# Side-chain swaps in a nanobody modelled against a YCII-related protein

The target was a bacterial YCII-related domain-containing protein, possibly a single domain of it.

Target sequence: MPFMVLAYDGKDAEAPVRRQGARPAHFARVAPEAESGRLLIGGPLTDADGRMIGSMMVLDLPDEAAVHAWLADDPYVRQEVWKDISILPFQVAPLKYRPLSTG

Starting nanobody, numbered sequentially along the chain: QVQLQESGGGLVQPGGSLRLSCAASGSISGIILMGWYRQAPGKQREQVATILSGGATIYADSVKGRFTISRDNAKNTVYLQMNSLKPEDTAVYYCNALSRVSPTRVTMSWGQGTQVTVSS

Folding the sequences together gives this model.
Amino acid sequence: MPFMVLAYDGKDAEAPVRRQGARPAHFARVAPEAESGRLLIGGPLTDADGRMIGSMMVLDLPDEAAVHAWLADDPYVRQEVWKDISILPFQVAPLKYRPLSTG
Amino acid sequence: QVQLQESGGGLVQPGGSLRLSCAASGSISGIILMGWYRQAPGKQREQVATILSGGATIYADSVKGRFTISRDNAKNTVYLQMNSLKPEDTAVYYCNALSRVSPTRVTMSWGQGTQVTVSS
Repeated sequence: MPFMVLAYDGKDAEAPVRRQGARPAHFARVAPEAESGRLLIGGPLTDADGRMIGSMMVLDLPDEAAVHAWLADDPYVRQEVWKDISILPFQVAPLKYRPLSTG
Repeated sequence: QVQLQESGGGLVQPGGSLRLSCAASGSISGIILMGWYRQAPGKQREQVATILSGGATIYADSVKGRFTISRDNAKNTVYLQMNSLKPEDTAVYYCNALSRVSPTRVTMSWGQGTQVTVSS
């Protein structure tokens, strides 16, 4: 069951530093989640100046309790990067999506 | 907002025991889960134990069989019973809570941490 997760970083001046410090561990954690299909798509949100201010992801998990457990183990939670998180049930429209170009 | 107050840390010999407490106050009706995390010097903070409001528990592999998380709903307090303590358990232990603040939004709250030192 897909869930859309919108996770915003803290608003304090140190929030970008916390994200930068936790980012290697976060990427290492979510890479196998993408391989397994538990993470369907995700990435950073940016403001108009290109600064990272949060994350958006779509998780394929059995229920919202599984989403809570998944979040509790993420480096961005452990390192106090994400402060405010929205979780909504999500349905993927039945379309032929192109894979994104990645480097 | 949820406020968290940890207590029970200290100095203990290898093989000893400690019991940590985390008392929650404030907007406690929305708490979905509470947990213990720890951070040793030079290491990243790691999940130790988590208890969901329904009573299900999660433990890190390194503490299974030695640590037990429990909750007293009447006191809004979560405990971490730590037995057979080892020097590698030395860390600052943090309590956290995931709380629902609206039908679609959750937020994290953290305590200030309590030091646990296991040394001869």

All structures and effects described here were predicted by computation, and none was measured by experiment.

## Trial 1: position 107

Within the binder, tryptophan in place of Thr107 increased the predicted affinity for the target. The threonine, in CDR3, had made a hydrogen bond to the backbone of the target's Lys83. Tryptophan gave up that bond and lay against Lys83 and Asp84, both on a target strand, while the binder's framework residue Arg45 drew close to the target's Glu80. A broad indole ring can cover the nonpolar stems of charged side chains, which may have been worth more than the lost bond. This variant became the template, the design on which further swaps were made.

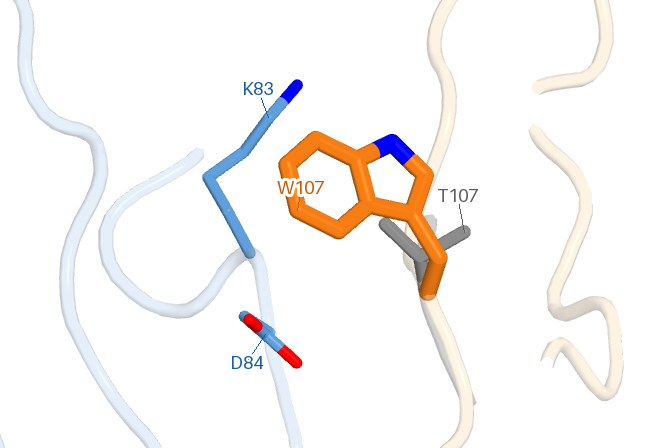
Tryptophan in place of Thr107 beside the target's Lys83 and Asp84, with the old side chain in gray, the new one in orange and target residues in blue. Dashes in these pictures mark polar contacts in a single prediction; the text follows the consensus of the predictions, so the two can differ.

## Trial 2: position 105

For asparagine in place of Arg105, the model indicated impaired binding. This CDR3 arginine had formed a salt bridge with the target's Asp84 and rested against Ser86. Asparagine still touched Ser86 and made hydrogen bonds to both residues, but its neutral amide could not replace the charge pairing. The acidic Asp84 seemed to prefer a long, positive partner, and the template kept arginine.

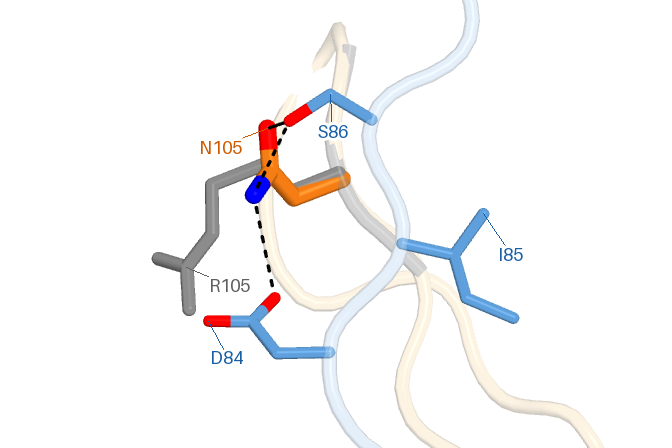
Asparagine in place of Arg105, with the target's Asp84, Ile85 and Ser86.

## Trial 3: positions 32 and 98

The variant with lysine in place of Ile32 and isoleucine in place of Leu98 showed a large loss in computed affinity. Position 32 in CDR1 and position 98 in CDR3 both leaned on His68 of a target helix, before and after the swaps. The binder's Met108 even gained contact with the target's Ile85, so the contacts did not explain the loss. A charge beside the histidine or a more rigid, branched residue at 98 could have been costly, but the two effects could not be separated. Neither swap was kept.

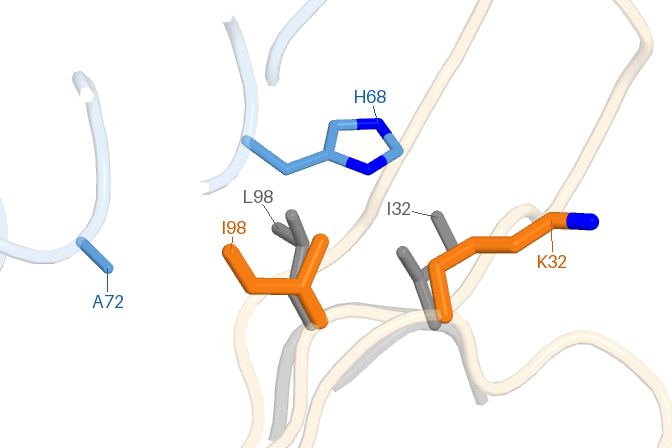
Isoleucine in place of Leu98 and lysine in place of Ile32, with the target's His68 and Ala72.

## Trial 4: position 104

Versus the template, the variant with serine in place of Thr104 was predicted to be about as good a binder. Both residues made a backbone-to-backbone hydrogen bond with the target's Ile87 and touched Leu88. Since that bond did not involve the side chain, threonine's methyl group was apparently dispensable in this part of CDR3. The template stayed as it was.

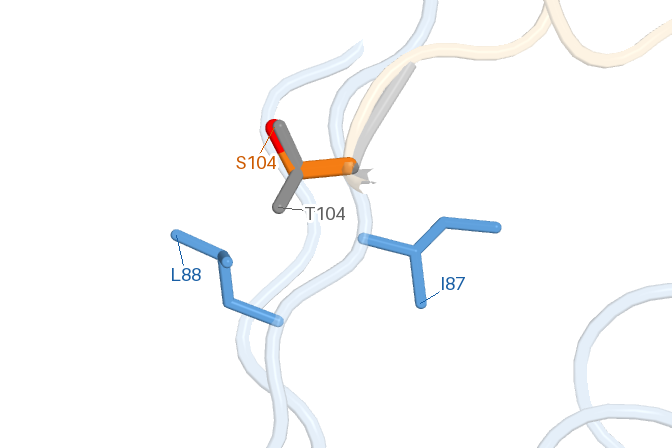
Serine in place of Thr104, next to the target's Ile87 and Leu88.

## Trial 5: position 98

With phenylalanine in place of Leu98, the modelled affinity came out ahead of the template's. Leucine had reached only the target's His68, whereas the ring also met Leu71, Ala72 and Val77, a largely nonpolar helical patch. Elsewhere, the binder's Ile58 gained contact with the target's Ala69, and Met108 settled against Lys83 and Ile85, while Val106 lost its close fit with Ile85. Wider coverage of the patch may have helped, though the shifts among other residues could also have contributed. Phe98 entered the template.

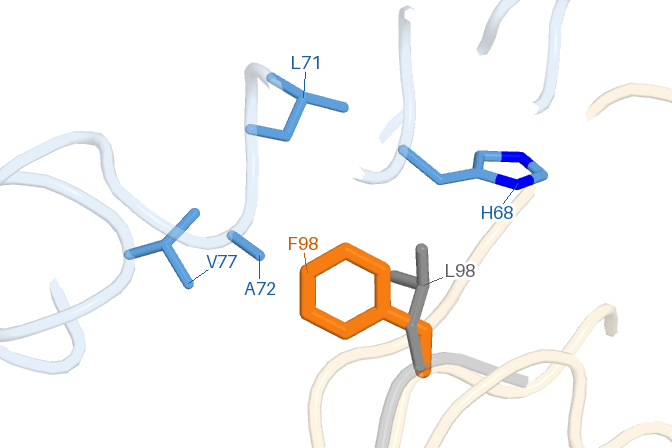
Phenylalanine in place of Leu98, with the target's His68, Leu71, Ala72 and Val77.

## Trial 6: positions 33 and 104

Serine in place of Leu33, together with glutamine in place of Thr104, sharply decreased the binder's predicted affinity. In the template, Leu33 of CDR1 had rested on the target's His68, and Thr104 had paired with the backbone of Ile87 and touched Leu88. The variant could not be placed on the target reliably, so there were no new contacts to interpret. Losing a nonpolar neighbour of His68 was one possible cause, and a longer side chain beside the strand was another. Both swaps were dropped.

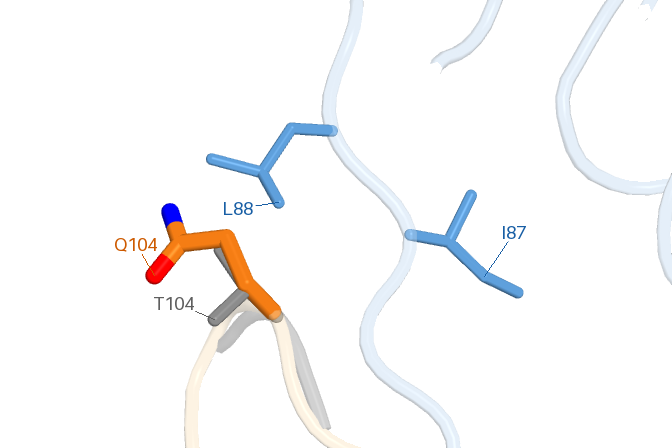
Glutamine in place of Thr104, with the target's Ile87 and Leu88.

## Trial 7: positions 52 and 108

The model gave improved binding for phenylalanine in place of Leu52 combined with isoleucine in place of Met108. In CDR2, leucine had only grazed the target's Ala65, while phenylalanine sat against Ala69 on the same helix, a contact that the binder's Ile58 now lost. In CDR3, isoleucine preserved methionine's contacts with the target's Val77 and Ile85 and its backbone pairing with Lys83, but shed the other interactions with that lysine.

An aromatic ring can lie closely over a small alanine, and isoleucine offers a nonpolar surface with less flexibility than methionine. Either could have produced the gain, and both went into the template.

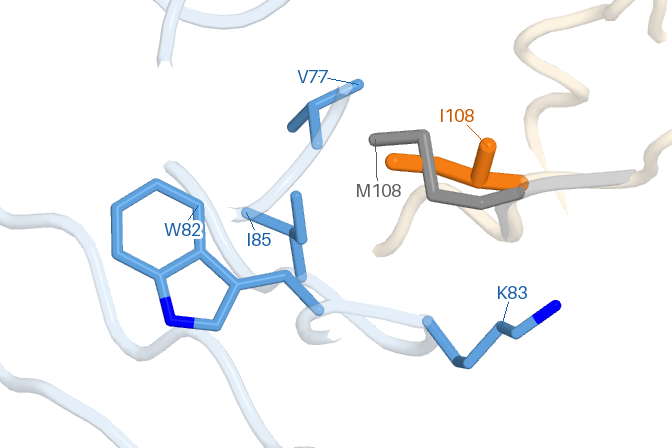
Isoleucine in place of Met108, with the target's Val77, Trp82, Lys83 and Ile85.

## Trial 8: position 108

Assessed against the target, the variant with asparagine in place of Ile108 suffered a large loss in predicted affinity. Asparagine kept the backbone pairing with the target's Lys83, interacted further with that residue and made a hydrogen bond to the backbone of Trp82. However, it no longer touched Val77 or Ile85, and the binder's Gln47 lost contact with the target's Asp73. Added hydrogen bonds apparently could not compensate for putting an amide into a hydrophobic site. Ile108 remained.

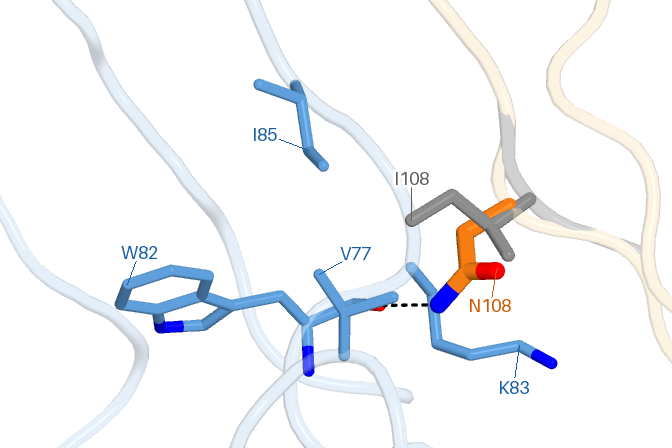
Asparagine in place of Ile108, with the target's Val77, Trp82, Lys83 and Ile85.

## Trial 9: position 100

Compared with the template, the variant with tyrosine in place of Arg100 was expected to bind about equally well. The CDR3 arginine's salt bridge to Glu64, on the target helix, became a hydrogen bond from tyrosine. This glutamate seemed to accept a neutral donor as readily as a charged one, unlike Asp84 in trial 2. With nothing gained, the template retained Arg100.

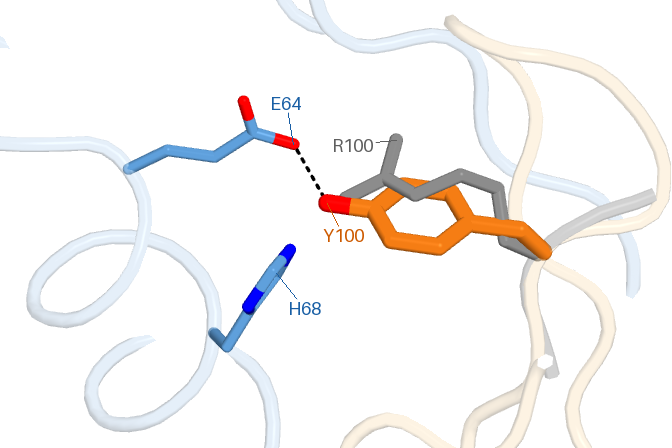
Tyrosine in place of Arg100, with the target's Glu64 and His68.

## Trial 10: position 32

The computed affinity with leucine in place of Ile32 came out about even with the template's. Leucine lay against the target's His68 just as isoleucine had. The two share their size and nonpolar character, so the position of the branch seemed to matter little here. Ile32 stayed.

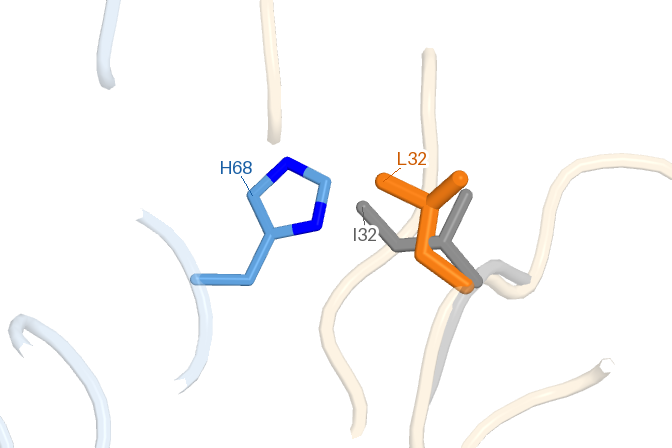
Leucine in place of Ile32, beside the target's His68.

## Trial 11: position 106

Isoleucine in place of Val106 did not appreciably alter the binder's predicted affinity. The backbone hydrogen bond from this CDR3 position to the target's Ile85 persisted, and the longer side chain now reached His68. There was evidently room for another carbon, and both residues have the branched shape that suits a strand, but the added contact brought no clear benefit. The template kept valine.

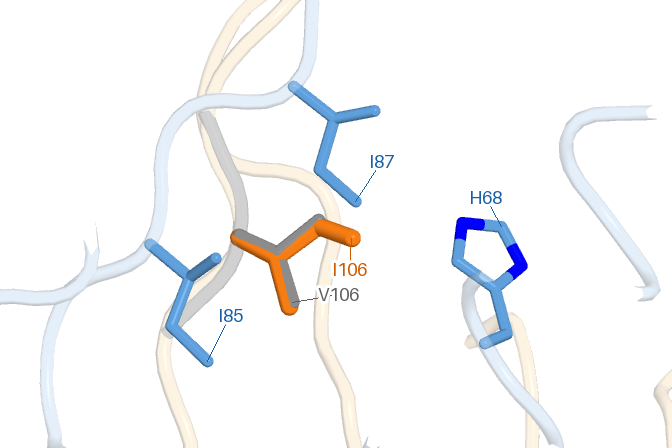
Isoleucine in place of Val106, with the target's His68, Ile85 and Ile87.

## Trial 12: position 108

For glutamine in place of Ile108, the model indicated severely impaired binding. Glutamine still touched the target's Val77, and it added packing and hydrogen bonds at Trp82 and Lys83 while preserving the backbone pairing. Contact with Ile85 disappeared, however, and the binder's Gln47 and Phe98 parted from the target's Asp73 and His68, respectively.

Both amides tried here had lost Ile85, which methionine and isoleucine had each reached. Because glutamine is about as long as methionine, polarity was a likelier cause than length. The swap was discarded.

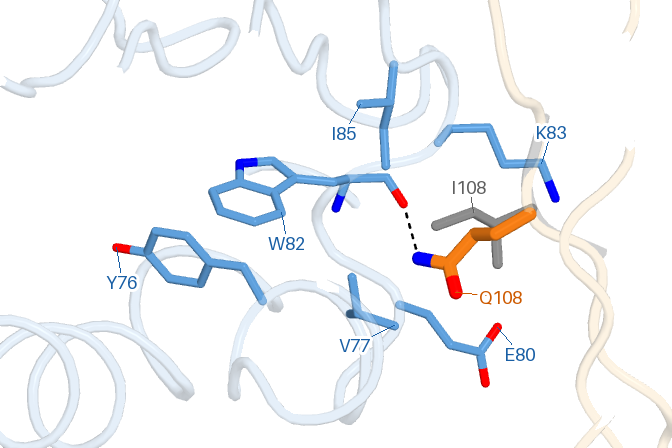
Glutamine in place of Ile108, with target residues including Val77, Trp82, Lys83 and Ile85.

## Trial 13: position 106

The variant with tryptophan in place of Val106 showed a steep drop in modelled affinity. The backbone bond to the target's Ile85 survived, and the indole extended to Glu64, His68 and Ile87, but the binder's Phe98 lost its contact with His68. A site that had accommodated valine and isoleucine was probably crowded by the large ring, despite the extra surface it touched. Val106 remained in the template.

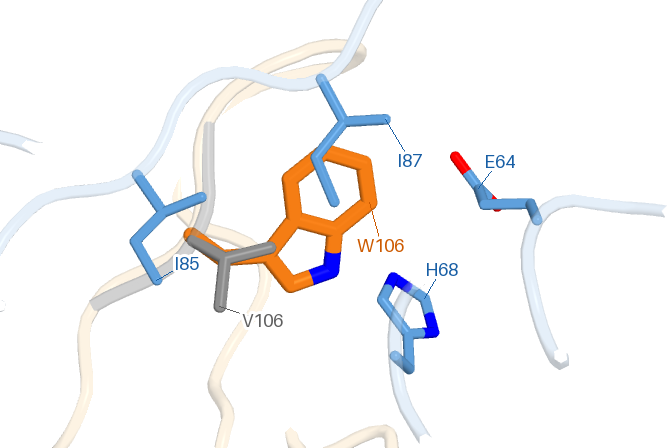
Tryptophan in place of Val106, with the target's Glu64, His68, Ile85 and Ile87.

## Trial 14: positions 32 and 106

Versus the template, the variant with lysine in place of Ile32 and alanine in place of Val106 was predicted to be a far weaker binder. Lysine still touched the target's His68, alanine kept the backbone bond to Ile85, and the binder's Ile108 gained contact with the target's Lys83. These contacts offered no clear explanation. Lys32 had also been present in the large loss of trial 3, which cast suspicion on it, but it was never tried alone, and alanine might have left a gap. Neither swap was carried forward.

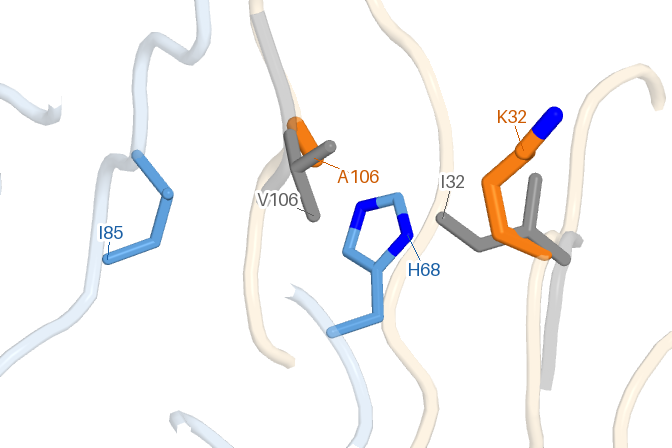
Alanine in place of Val106 and lysine in place of Ile32, with the target's His68 and Ile85.

## Trial 15: position 98

With valine in place of Phe98, the predicted affinity came out roughly level with the template's. Valine only brushed the target's His68 and gave up Leu71, Ala72 and Val77. Other binder residues shifted: Phe52 met the target's His68, Ile58 regained Ala69, Gln47 moved from Asp73 to Ala72, and Trp110 lost Val77.

This rearrangement may have offset the missing ring, helped by Phe52, which had been absent in trial 5. Phenylalanine had improved on leucine in that earlier template but was not essential in this one. Phe98 was nevertheless retained.

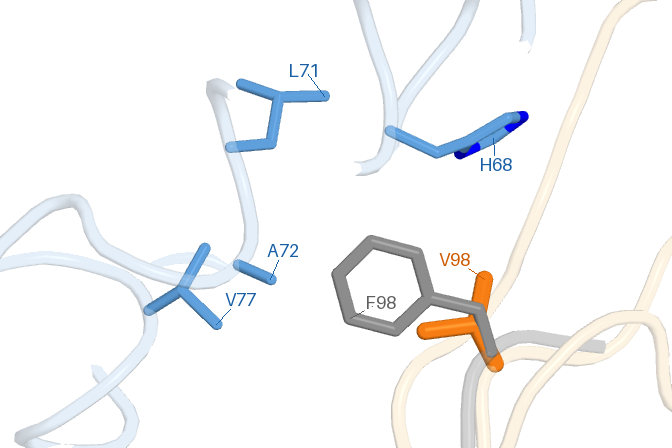
Valine in place of Phe98, with the target's His68, Leu71, Ala72 and Val77.

## Trial 16: position 104

Alanine in place of Thr104 left the binder's computed affinity essentially unchanged. The backbone hydrogen bond to the target's Ile87 and the contact with Leu88 both persisted. Together with the serine result, this suggested that neither threonine's hydroxyl nor its methyl was needed, and that the position worked mainly through its backbone. The template kept Thr104.

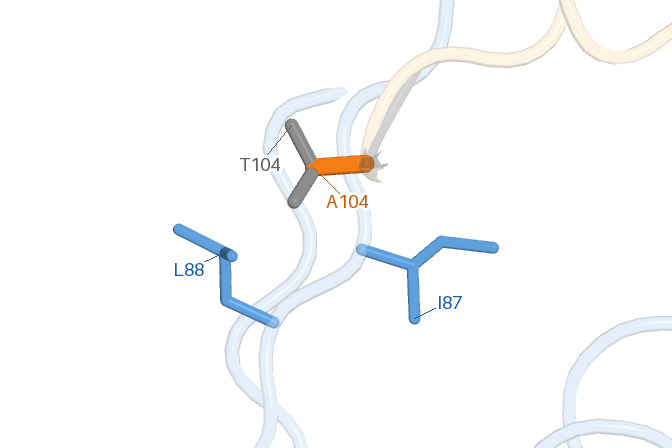
Alanine in place of Thr104, next to the target's Ile87 and Leu88.

## The resulting design

The best design was the template established in trial 7, carrying Phe52, Phe98, Trp107 and Ile108. It was predicted to bind far better than the starting nanobody, and its interface was modelled with confidence.

Final sequence: QVQLQESGGGLVQPGGSLRLSCAASGSISGIILMGWYRQAPGKQREQVATIFSGGATIYADSVKGRFTISRDNAKNTVYLQMNSLKPEDTAVYYCNAFSRVSPTRVWISWGQGTQVTVSS

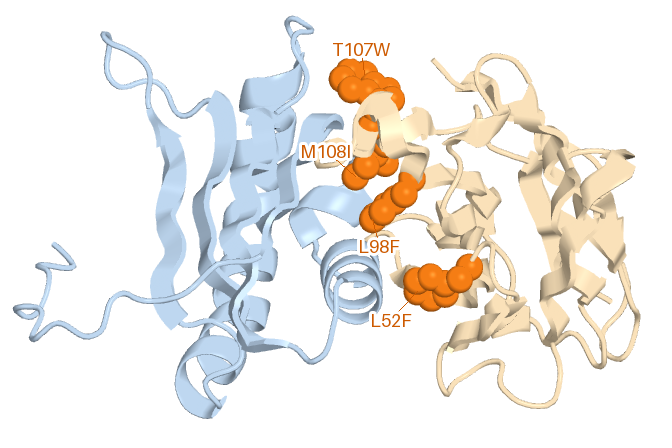
The whole final complex, with the target in pale blue, the binder in pale orange and the side chains that differ from the start as orange spheres.

## What the predictions favored against this target

The predictions favored a CDR3 that paired with the target's strand, joining the backbones of binder positions 104, 106 and 108 to Ile87, Ile85 and Lys83. Small side chains sufficed at 104, and valine or isoleucine suited 106. Position 108 called for a hydrophobic residue reaching the target's Val77 and Ile85. Near the target's Asp84, arginine was preferred to asparagine at 105, and tryptophan to threonine at 107.

On the helical surface, the favored design set nonpolar residues at binder positions 32, 33 and 98 around the target's His68, with Phe52 over Ala69, although that swap was never isolated. Phenylalanine at 98 outperformed leucine, yet valine matched it in the later template. Either arginine or tyrosine at 100 served the target's Glu64. The framework residues Tyr37, Arg45, Gln47 and Trp110 completed the interface around the target's Ala72, Asp73, Val77, Arg78 and Glu80, but were never varied.

The clearest things to avoid were an amide at 108, a bulky ring at 106 and loss of the positive charge at 105. Lys32, Ser33, Ile98, Gln104 and Ala106 appeared only in paired swaps with large predicted losses, so their individual effects remained uncertain. Added contacts or hydrogen bonds did not by themselves improve predicted binding, which seemed to depend more on matching each side chain's size and polarity to its site.